Scientist: Which surface of LeuO, the HTH-type transcriptional regulator from Gammaproteobacteria, does this nanobody cover?

The target sequence is: MNIKQPPAAEVTKPQLRMVDLNLLTVFDAVMQEQNITRAAHSLGMSQPAVSNAVSRLKVMFNDELFVRYGRGIQPTARAFQLFGSVRQALQLVQNELPGSALSQ

The starting nanobody is: QGQLVESGGGLVQPGGSLRLSCADAGSGFAYYSMGWYRQAPGKERELVARISFDGSTNYADFVKGRFTISRDNAKSTLYLQMNSLKPEDTAMYYCAKIVGKEEPRARKYWGQGTRVTVSA

Folding the sequences together gives this model.
């Protein structure tokens, strides 16, 4: 019996190498700014590029992540919950990059 | 919401001190900004003190050096040391997890609150 022979759609977890992890930096910025325009400015990206990255993040996490709120956006409950884990992952990598004050 | 539990409130005389604690039973405490807010009867909830992910702090003007916010990431606990308490500090005090760097826009996940009463 091979429990790893999945049907195409149901419980398949993507391999990390198939996931664009750079999208996590966009997630972090949008969570912090709660505004697409300000997130784009902080990232040095165009507004359309950030909007495209957000669309890809919704597919990645299978969640809306952000909903309209006034002139900006607010996170869904799932996005709020994800934020701690995403920030931890980014910080751990950042700490190991050359020239980091915290890489020791 | 059952993930943040405040404690340490109580009745104290003017000039007294209290230390509030907020334990986070959830995960990822170290990676959120955290804050203390207060709400007096008939007033809106207002920021008292905030401590960000990187340890930097921000205090409301009315604090005037009387309160100190701190965090212990190993214990997943937020603190507020309150000294030189005045009757106008009487309020329900709330702990919050915070996402977003600007206070008006920041999303908060609230604890249940602990009551502080300052009176003779």
């Amino acid at each position: 019996m091979n429990i790893k022979q999945p049907p195409a759609a149901e419980v398949t977890k993507p391999q990390l190498r198939m996931v664009d992890l750079n999208l996590l930096t966009v997630f972090d910025a949008v969570m912090q700014e709660q505004n697409i325009t300000r997130a784009a400015h902080s990232l040095g990206m165009s507004q359309p590029a950030v909007s495209n990255a957000v669309s890809r993040l919704k597919v990645m996490f299978n969640d809306e992540l952000f909903v309209r709120y006034g002139r900006g956006i607010q996170p869904t409950a799932r996005a709020f919950q994800l934020f701690g884990s995403v920030r931890q992952a980014l910080q751990l990598v950042q700490n190991e990059l050359p020239g980091s004050a915290l890489s020791q | 919401q059952g993930q943040l539990v405040e404690s340490g409130g109580g009745l104290v005389q003017p000039g007294g001190s209290l230390r509030l604690s907020c334990a986070d039973a959830g995960s990822g405490f170290a990676y959120y900004s955290m804050g203390w807010y207060r709400q007096a009867p008939g007033k809106e909830r207002e920021l008292v003190a905030r401590i960000s992910f990187d340890g930097s702090t921000n205090y409301a003007d009315f604090v005037k050096g009387r309160f100190t916010i701190s965090r212990d990431n190993a214990k997943s606990t937020l603190y507020l040391q309150m000294n030189s308490l005045k009757p106008e500090d009487t309020a329900m005090y709330y702990c919050a997890k915070i996402v977003g760097k600007e206070e008006p826009r920041a999303r908060k996940y609230w604890g249940q609150g602990t009551r502080v009463t300052v009176s003779a």

Colleague: It covers a helical stretch from Phe80 to Gln88, a patch from Met31 to Arg38, and strand residues Gln74 and Pro75. The binder's CDR1 lies against the helical stretch, while CDR3 reaches across all these areas. Numbering runs sequentially along each chain, without an antibody scheme. Every structure and binding effect we discuss is computed rather than measured.

Scientist: Binder Ala106, in CDR3, grazes target Gln34. What consequence does swapping alanine 106 to valine have for binding?

Colleague: Predicted binding becomes stronger, so this mutant becomes the parent sequence, on which swaps are made and judged. Valine has no lasting target contact. Elsewhere, binder Arg105 gains contact with target Gln34 and binder Val99 loses its backbone hydrogen bond to it, among other shifts. The benefit may come indirectly, through loop shape.

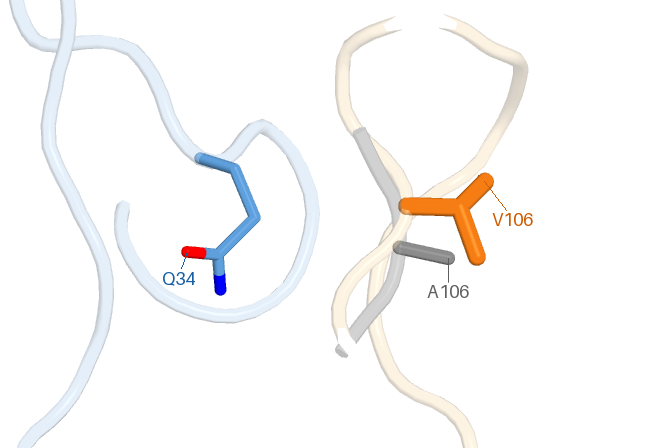
Alanine 106 to valine, with the old side chain gray, the new one orange and target Gln34 blue. Here and below, any dashes link polar atoms that lie close in one sampled model; the text follows the consensus of the predictions, so the two can differ.

Scientist: Binder Tyr31 rests on target Arg87, Gln88 and Gln91, and binder Tyr109 on target Phe80. Are tyrosine 31 to alanine and tyrosine 109 to asparagine together expected to increase affinity?

Colleague: Yes, an increase is expected, and both join the parent sequence. Ala31 sits against target Gly84 and Arg87, and Asn109 still meets Phe80. Smaller side chains may fit this helix more comfortably, but neither swap can be credited alone.

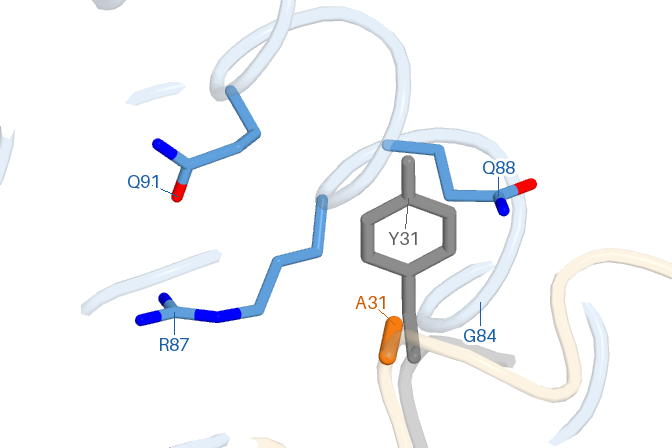
Tyrosine 31 to alanine, beside target Gly84, Arg87, Gln88 and Gln91.

Scientist: Binder Gly28 skims target Gly84, Ser85 and Gln88, while Asn109 touches target Phe80. How does a mutant with glycine 28 to leucine and asparagine 109 to tyrosine stack up against the parent sequence?

Colleague: Far behind it in predicted binding, so neither is kept. No reliable bound arrangement emerges. Leucine might crowd the helix, though its effect cannot be separated from the tyrosine's.

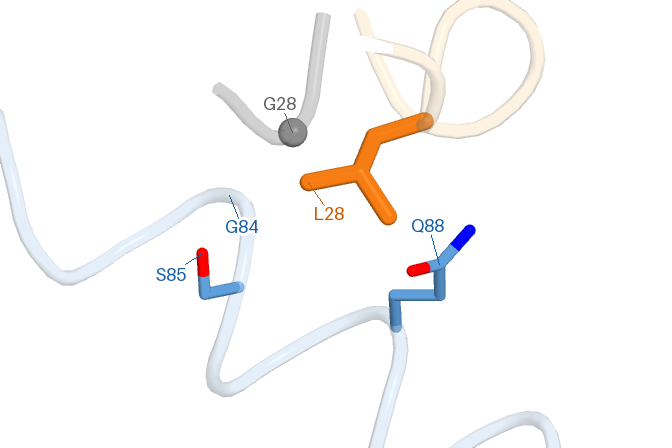
Glycine 28 to leucine, near target Gly84, Ser85 and Gln88.

Scientist: Binder Val106 has no regular partner, and Asn109 lies against target Phe80. Does combining valine 106 to alanine with asparagine 109 to tyrosine lose affinity?

Colleague: Yes, much of the predicted affinity is lost, and the placement is uncertain. Both mutants restoring Tyr109 fare badly, which suggests asparagine suits this background better, but each carries another swap too.

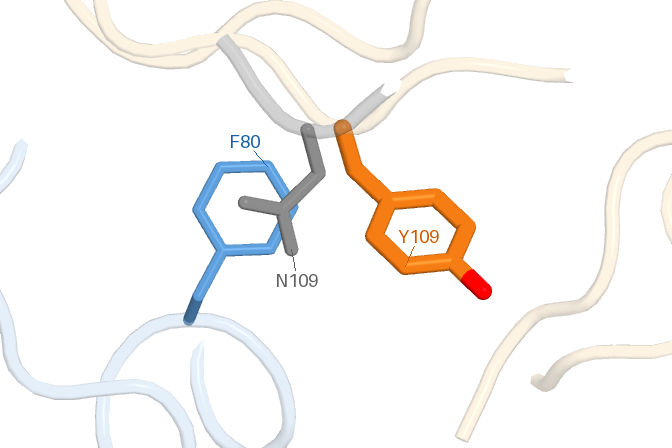
Asparagine 109 to tyrosine, beside target Phe80.

Scientist: Binder Arg105 lies against target Gln34, Asn35 and Arg38. Briefly, how does arginine 105 to tyrosine change binding?

Colleague: It boosts predicted binding and enters the parent sequence. Tyrosine keeps those partners and adds target Arg71. It probably helps by removing a positive charge beside Arg38 while offering a ring for the target's arginines to lean on.

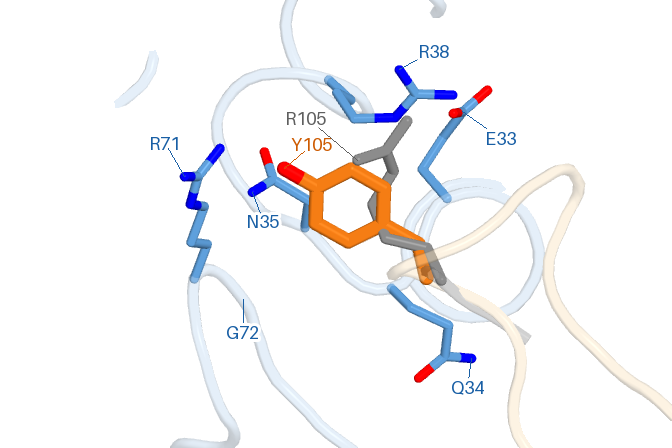
Arginine 105 to tyrosine, among target Gln34, Asn35, Arg38 and Arg71.

Scientist: With that tyrosine touching target Gln34, Asn35, Arg38 and Arg71, what follows from tyrosine 105 to proline?

Colleague: Modelled binding becomes much weaker, so tyrosine stays. There is no dependable complex to inspect, but proline lacks the broad aromatic face and may bend the loop unfavorably.

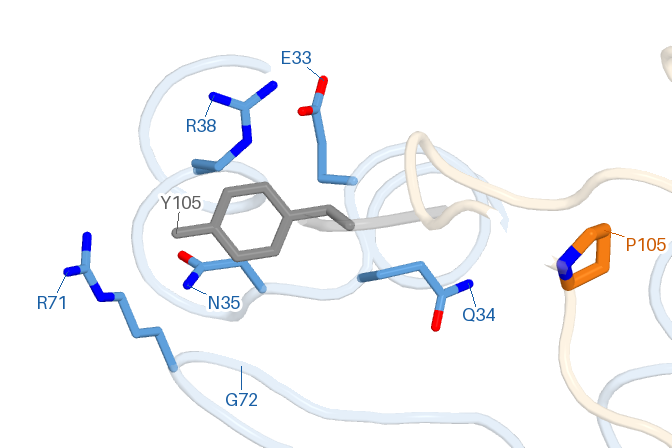
Tyrosine 105 to proline, overlaid on the earlier pose near target Gln34, Asn35, Arg38 and Arg71.

Scientist: Binder Arg107 now contacts target Gln34, Tyr69, Gln74 and Pro75, and hydrogen-bonds to the backbone of Ile73. Should arginine 107 to valine increase affinity?

Colleague: No, a large decrease is expected, and the swap is dropped. The binder finds no convincing position. Valine is presumably too short to reach the strand, and its side chain cannot donate that hydrogen bond.

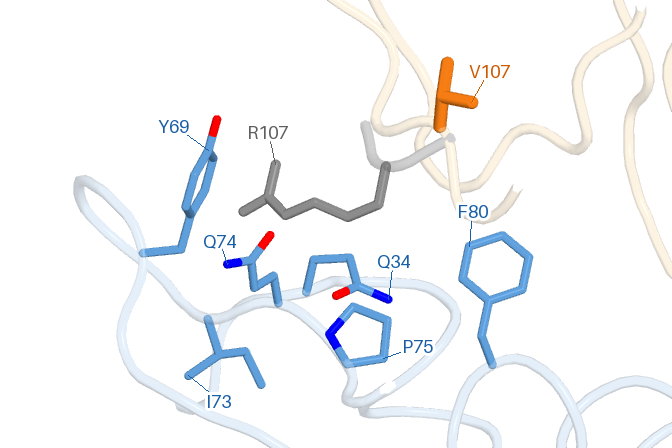
Arginine 107 to valine, overlaid on the earlier pose near target Gln34, Tyr69, Ile73, Gln74 and Pro75.

Scientist: Binder Lys108 only brushes target Phe80. How does lysine 108 to isoleucine compare with the parent sequence?

Colleague: It falls behind in predicted binding, so lysine stays. Isoleucine makes similarly faint contact with Phe80, and the contacts don't explain the decline.

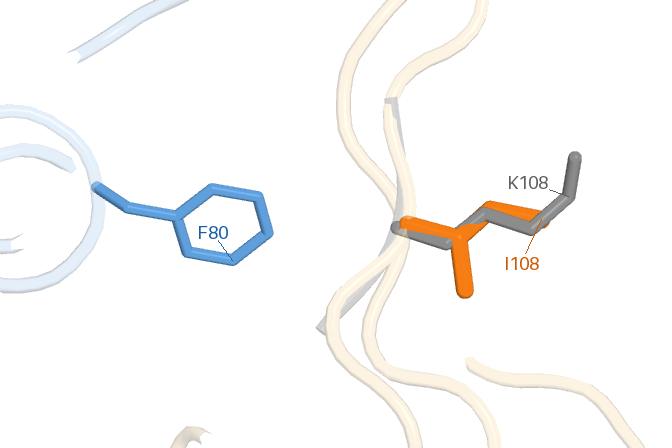
Lysine 108 to isoleucine, near target Phe80.

Scientist: Binder Lys101 lies against target Glu33, forming a salt bridge, and shares a backbone hydrogen bond with target Gln32. Does lysine 101 to histidine cost affinity?

Colleague: Yes, the predicted loss is large, and lysine is retained. The mutant's pose is unresolved. Histidine is shorter and mostly uncharged, so it probably cannot sustain the salt bridge.

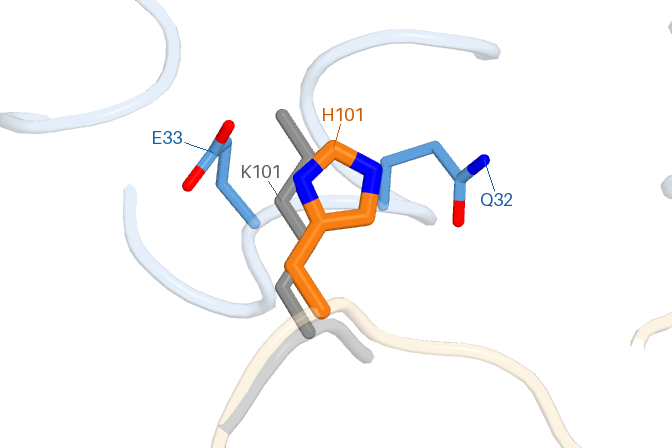
Lysine 101 to histidine, beside target Gln32 and Glu33.

Scientist: Binder Gly100 lightly contacts target Met31, Gln32 and Gln34. What does glycine 100 to leucine do?

Colleague: It sharply erodes computed binding and is discarded. No trustworthy pose appears. Despite its faint contacts, glycine may matter because space is tight or the loop needs its backbone freedom.

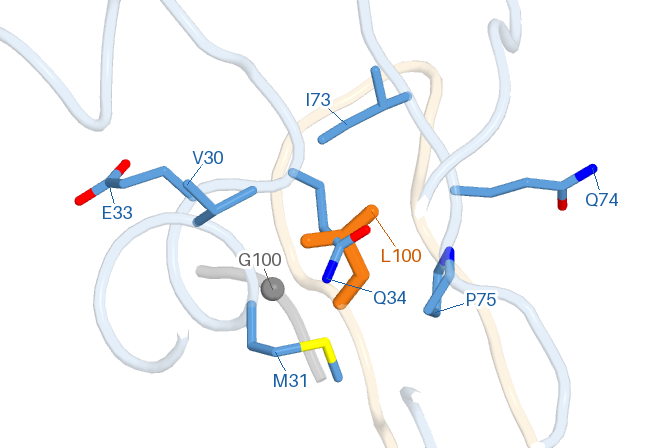
Glycine 100 to leucine, overlaid on the earlier pose near target Met31, Glu33, Gln34 and Pro75.

Scientist: Binder Val99 nestles against target Met31, Phe80 and Phe83. What is the consequence of valine 99 to alanine?

Colleague: Predicted binding becomes much weaker, so valine remains. Alanine still touches the phenylalanines and gains a backbone hydrogen bond to target Gln34, but loses Met31. The salt bridge from binder Glu102 to target Arg38 also goes, as do binder Tyr105's contacts with target Gln34 and Asn35. Underfilling this hydrophobic patch seems to unsettle the loop.

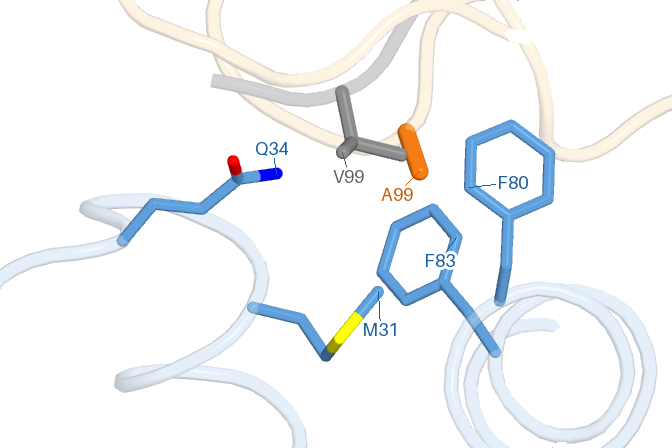
Valine 99 to alanine, among target Met31, Gln34, Phe80 and Phe83.

Scientist: Back to binder Lys101, which pairs with target Glu33 and the backbone of Gln32. Is lysine 101 to tyrosine expected to raise affinity?

Colleague: No, a steep drop is expected, and the parent sequence stands. The binder cannot be placed with confidence. Neither tyrosine nor histidine offers a flexible, dependably positive side chain, which is probably what Glu33 favors.

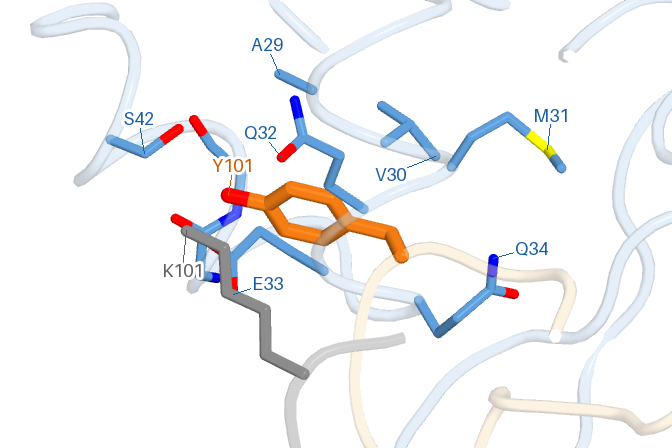
Lysine 101 to tyrosine, overlaid on the earlier pose near target Gln32, Glu33 and Arg38.

Scientist: Binder Ser27 grazes target Gly84 and Ser85, while Arg107 engages target Gln34, Tyr69 and Ile73 through Pro75. How does serine 27 to tyrosine with arginine 107 to threonine stack up?

Colleague: Far behind the parent sequence in the predictions, so neither carries forward. The binder shifts, with Tyr27 only skimming target Gly84 and Gln88 and Thr107 holding no stable contact. Binder Val106 and Lys108 settle against target Phe80, while binder Tyr105 leaves target Gln34, Asn35 and Arg38. Losing arginine is a plausible cause, given the valine result there, but Tyr27 may contribute.

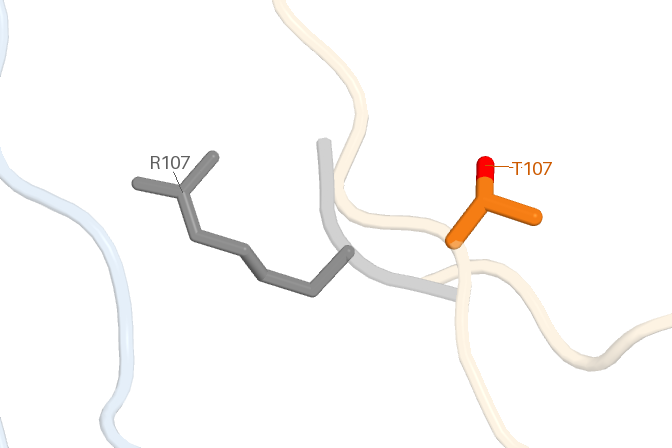
Arginine 107 to threonine, with the old binder overlaid on the new pose and no target residue near enough to draw.

Scientist: Does arginine 107 to leucine alone lose affinity, starting from those same contacts with the target's strand, Gln34 and Tyr69?

Colleague: Yes, predicted affinity falls greatly, so arginine stays. No clear binding mode emerges. Hydrophobic bulk apparently cannot replace arginine's reach and hydrogen bonding.

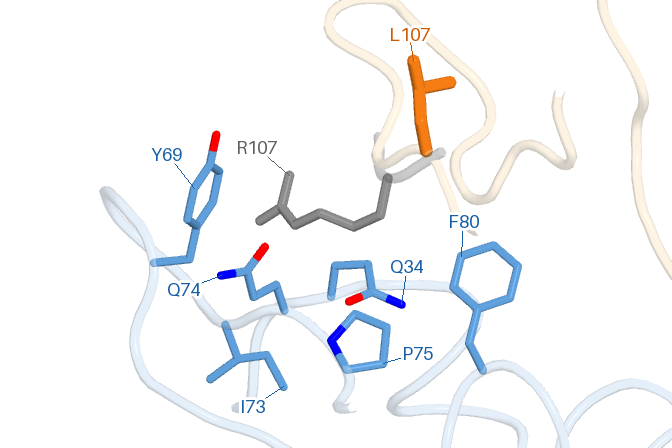
Arginine 107 to leucine, overlaid on the earlier pose near target Gln34, Tyr69, Ile73, Gln74 and Pro75.

Scientist: Binder Tyr32, in CDR1, rests on target Phe80, Phe83 and Gly84, hydrogen-bonding to the backbones of Phe80 and Gly84. How does tyrosine 32 to lysine change binding?

Colleague: It severely erodes modelled binding and is not kept. The complex is left uncertain. Lysine would remove the ring and bring a charge to a largely nonpolar patch, probably a poor trade.

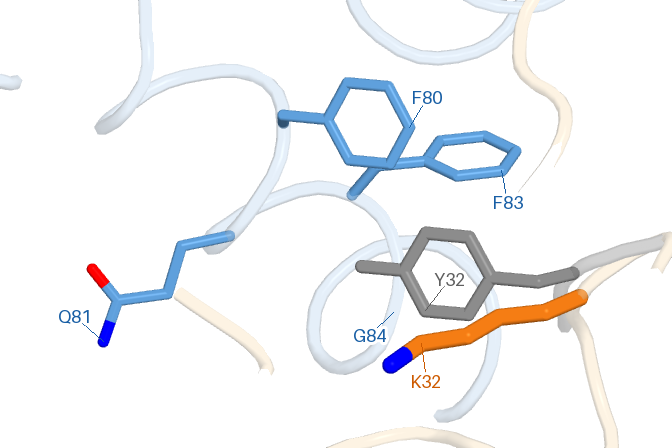
Tyrosine 32 to lysine, overlaid on the earlier pose near target Phe80, Gln81, Phe83 and Gly84.

Scientist: Binder Phe53, in CDR2, just reaches target Arg87, and Gly100 brushes target Met31, Gln32 and Gln34. What comes of phenylalanine 53 to leucine plus glycine 100 to tyrosine?

Colleague: Computed binding becomes far weaker, and both are dropped. There is no credible pose. Bulk at position 100 may again be responsible, although the swap at 53 cannot be judged separately.

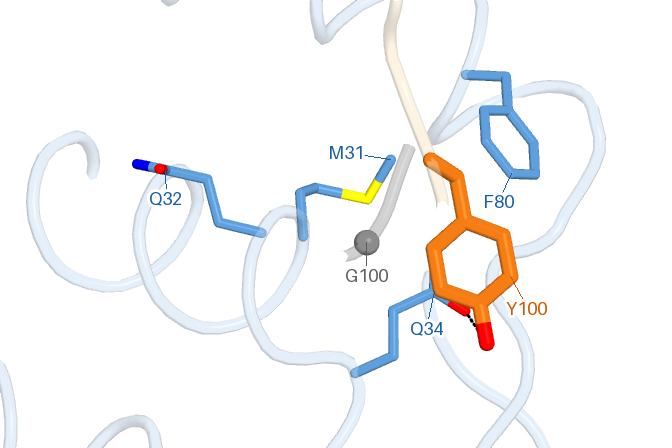
Glycine 100 to tyrosine, near target Met31, Gln32, Gln34 and Phe80.

Scientist: Consider binder Tyr32 again, against target Phe80, Phe83 and Gly84. Would tyrosine 32 to tryptophan increase affinity?

Colleague: No, a decrease is expected, though smaller than with lysine, and tyrosine stays. Tryptophan keeps the packing but loses the hydrogen bonds to the helix backbone. Among other rearrangements, binder Ala31 leaves target Gly84 and binder Lys97 leaves target Phe80. An aromatic ring seems to do part of the job, with tyrosine's size and hydroxyl completing the fit.

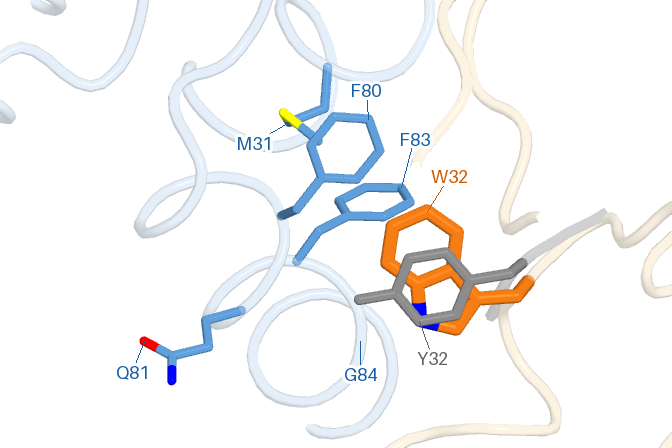
Tyrosine 32 to tryptophan, among target Met31, Phe80, Phe83 and Gly84.

Scientist: Binder Val99 sits on target Met31, Phe80 and Phe83, and Gly100 skims target Met31, Gln32 and Gln34. Where does valine 99 to leucine with glycine 100 to glutamine stand against the parent sequence?

Colleague: Far behind in predicted binding, so neither is adopted. The mutant has no well-defined placement. Enlarging both residues may overcrowd the loop, but their effects are entangled.

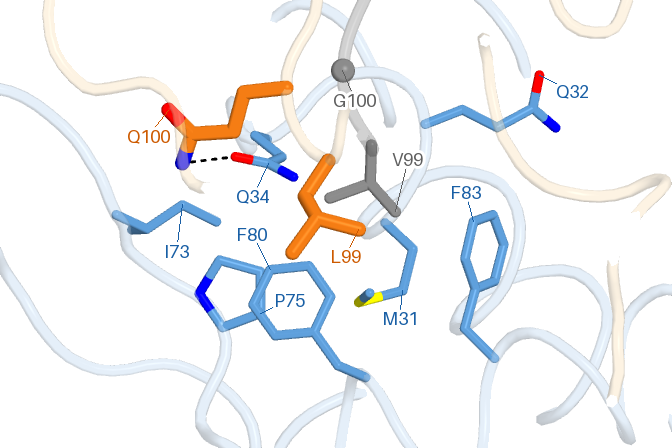
Valine 99 to leucine and glycine 100 to glutamine, near target Met31, Gln32, Gln34, Phe80 and Phe83.

Scientist: Binder Glu102 forms a salt bridge with target Arg38. Does the glutamate 102 to tyrosine mutant lose affinity?

Colleague: Yes, a large loss is predicted, and glutamate stays. Tyrosine finds no consistent partner. Binder Phe53 gains contact with target Arg87, but Lys101 loses its packing against target Glu33, and Tyr105 leaves target Gln34 and Asn35. The salt bridge probably helps hold this part of CDR3 in place.

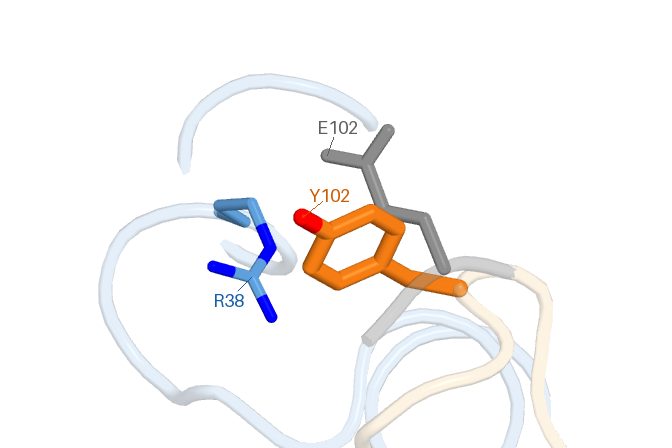
Glutamate 102 to tyrosine, near target Arg38.

Scientist: Which design comes out best overall?

Colleague: The one carrying tyrosine 31 to alanine, arginine 105 to tyrosine, alanine 106 to valine and tyrosine 109 to asparagine. Its predicted binding is far better than the starting nanobody's, with moderate confidence in the modelled interface.

Its sequence is: QGQLVESGGGLVQPGGSLRLSCADAGSGFAAYSMGWYRQAPGKERELVARISFDGSTNYADFVKGRFTISRDNAKSTLYLQMNSLKPEDTAMYYCAKIVGKEEPYVRKNWGQGTRVTVSA

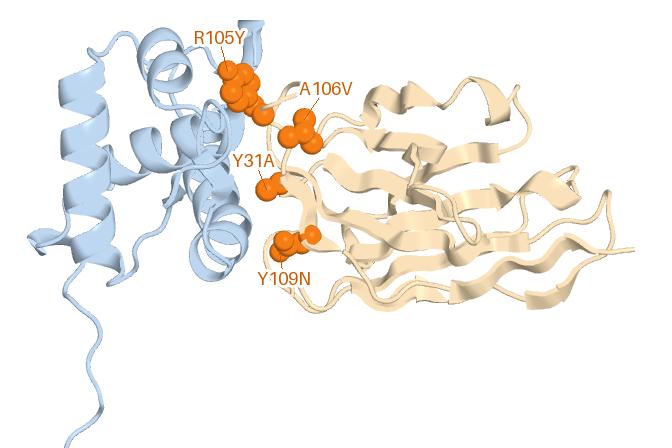
The whole final complex, with the target pale blue, the binder pale orange and side chains that differ from the start as orange spheres.

Scientist: So what does this target want from a binder?

Colleague: The predictions favor a close fit on the target's hydrophobic patch of Met31, Phe80 and Phe83. Binder Val99 supplies compact nonpolar bulk, and Tyr32 adds a ring with a hydroxyl for the helix backbone. Across CDR3, they favor positive Lys101 opposite target Glu33, negative Glu102 opposite target Arg38, neutral aromatic Tyr105 beside target Arg38 and Arg71, and long Arg107 reaching the backbone of target Ile73. Binder Ala31 and Asn109 are favored as a pair, while Val106 and Lys108 are preferred for reasons their contacts don't reveal.

They argue against adding bulk at binder Gly100, shrinking Val99, replacing Tyr32 with lysine or tryptophan, placing proline or a positive charge at 105, and trading the charged side chains at 101, 102 and 107 for aromatic or hydrophobic ones.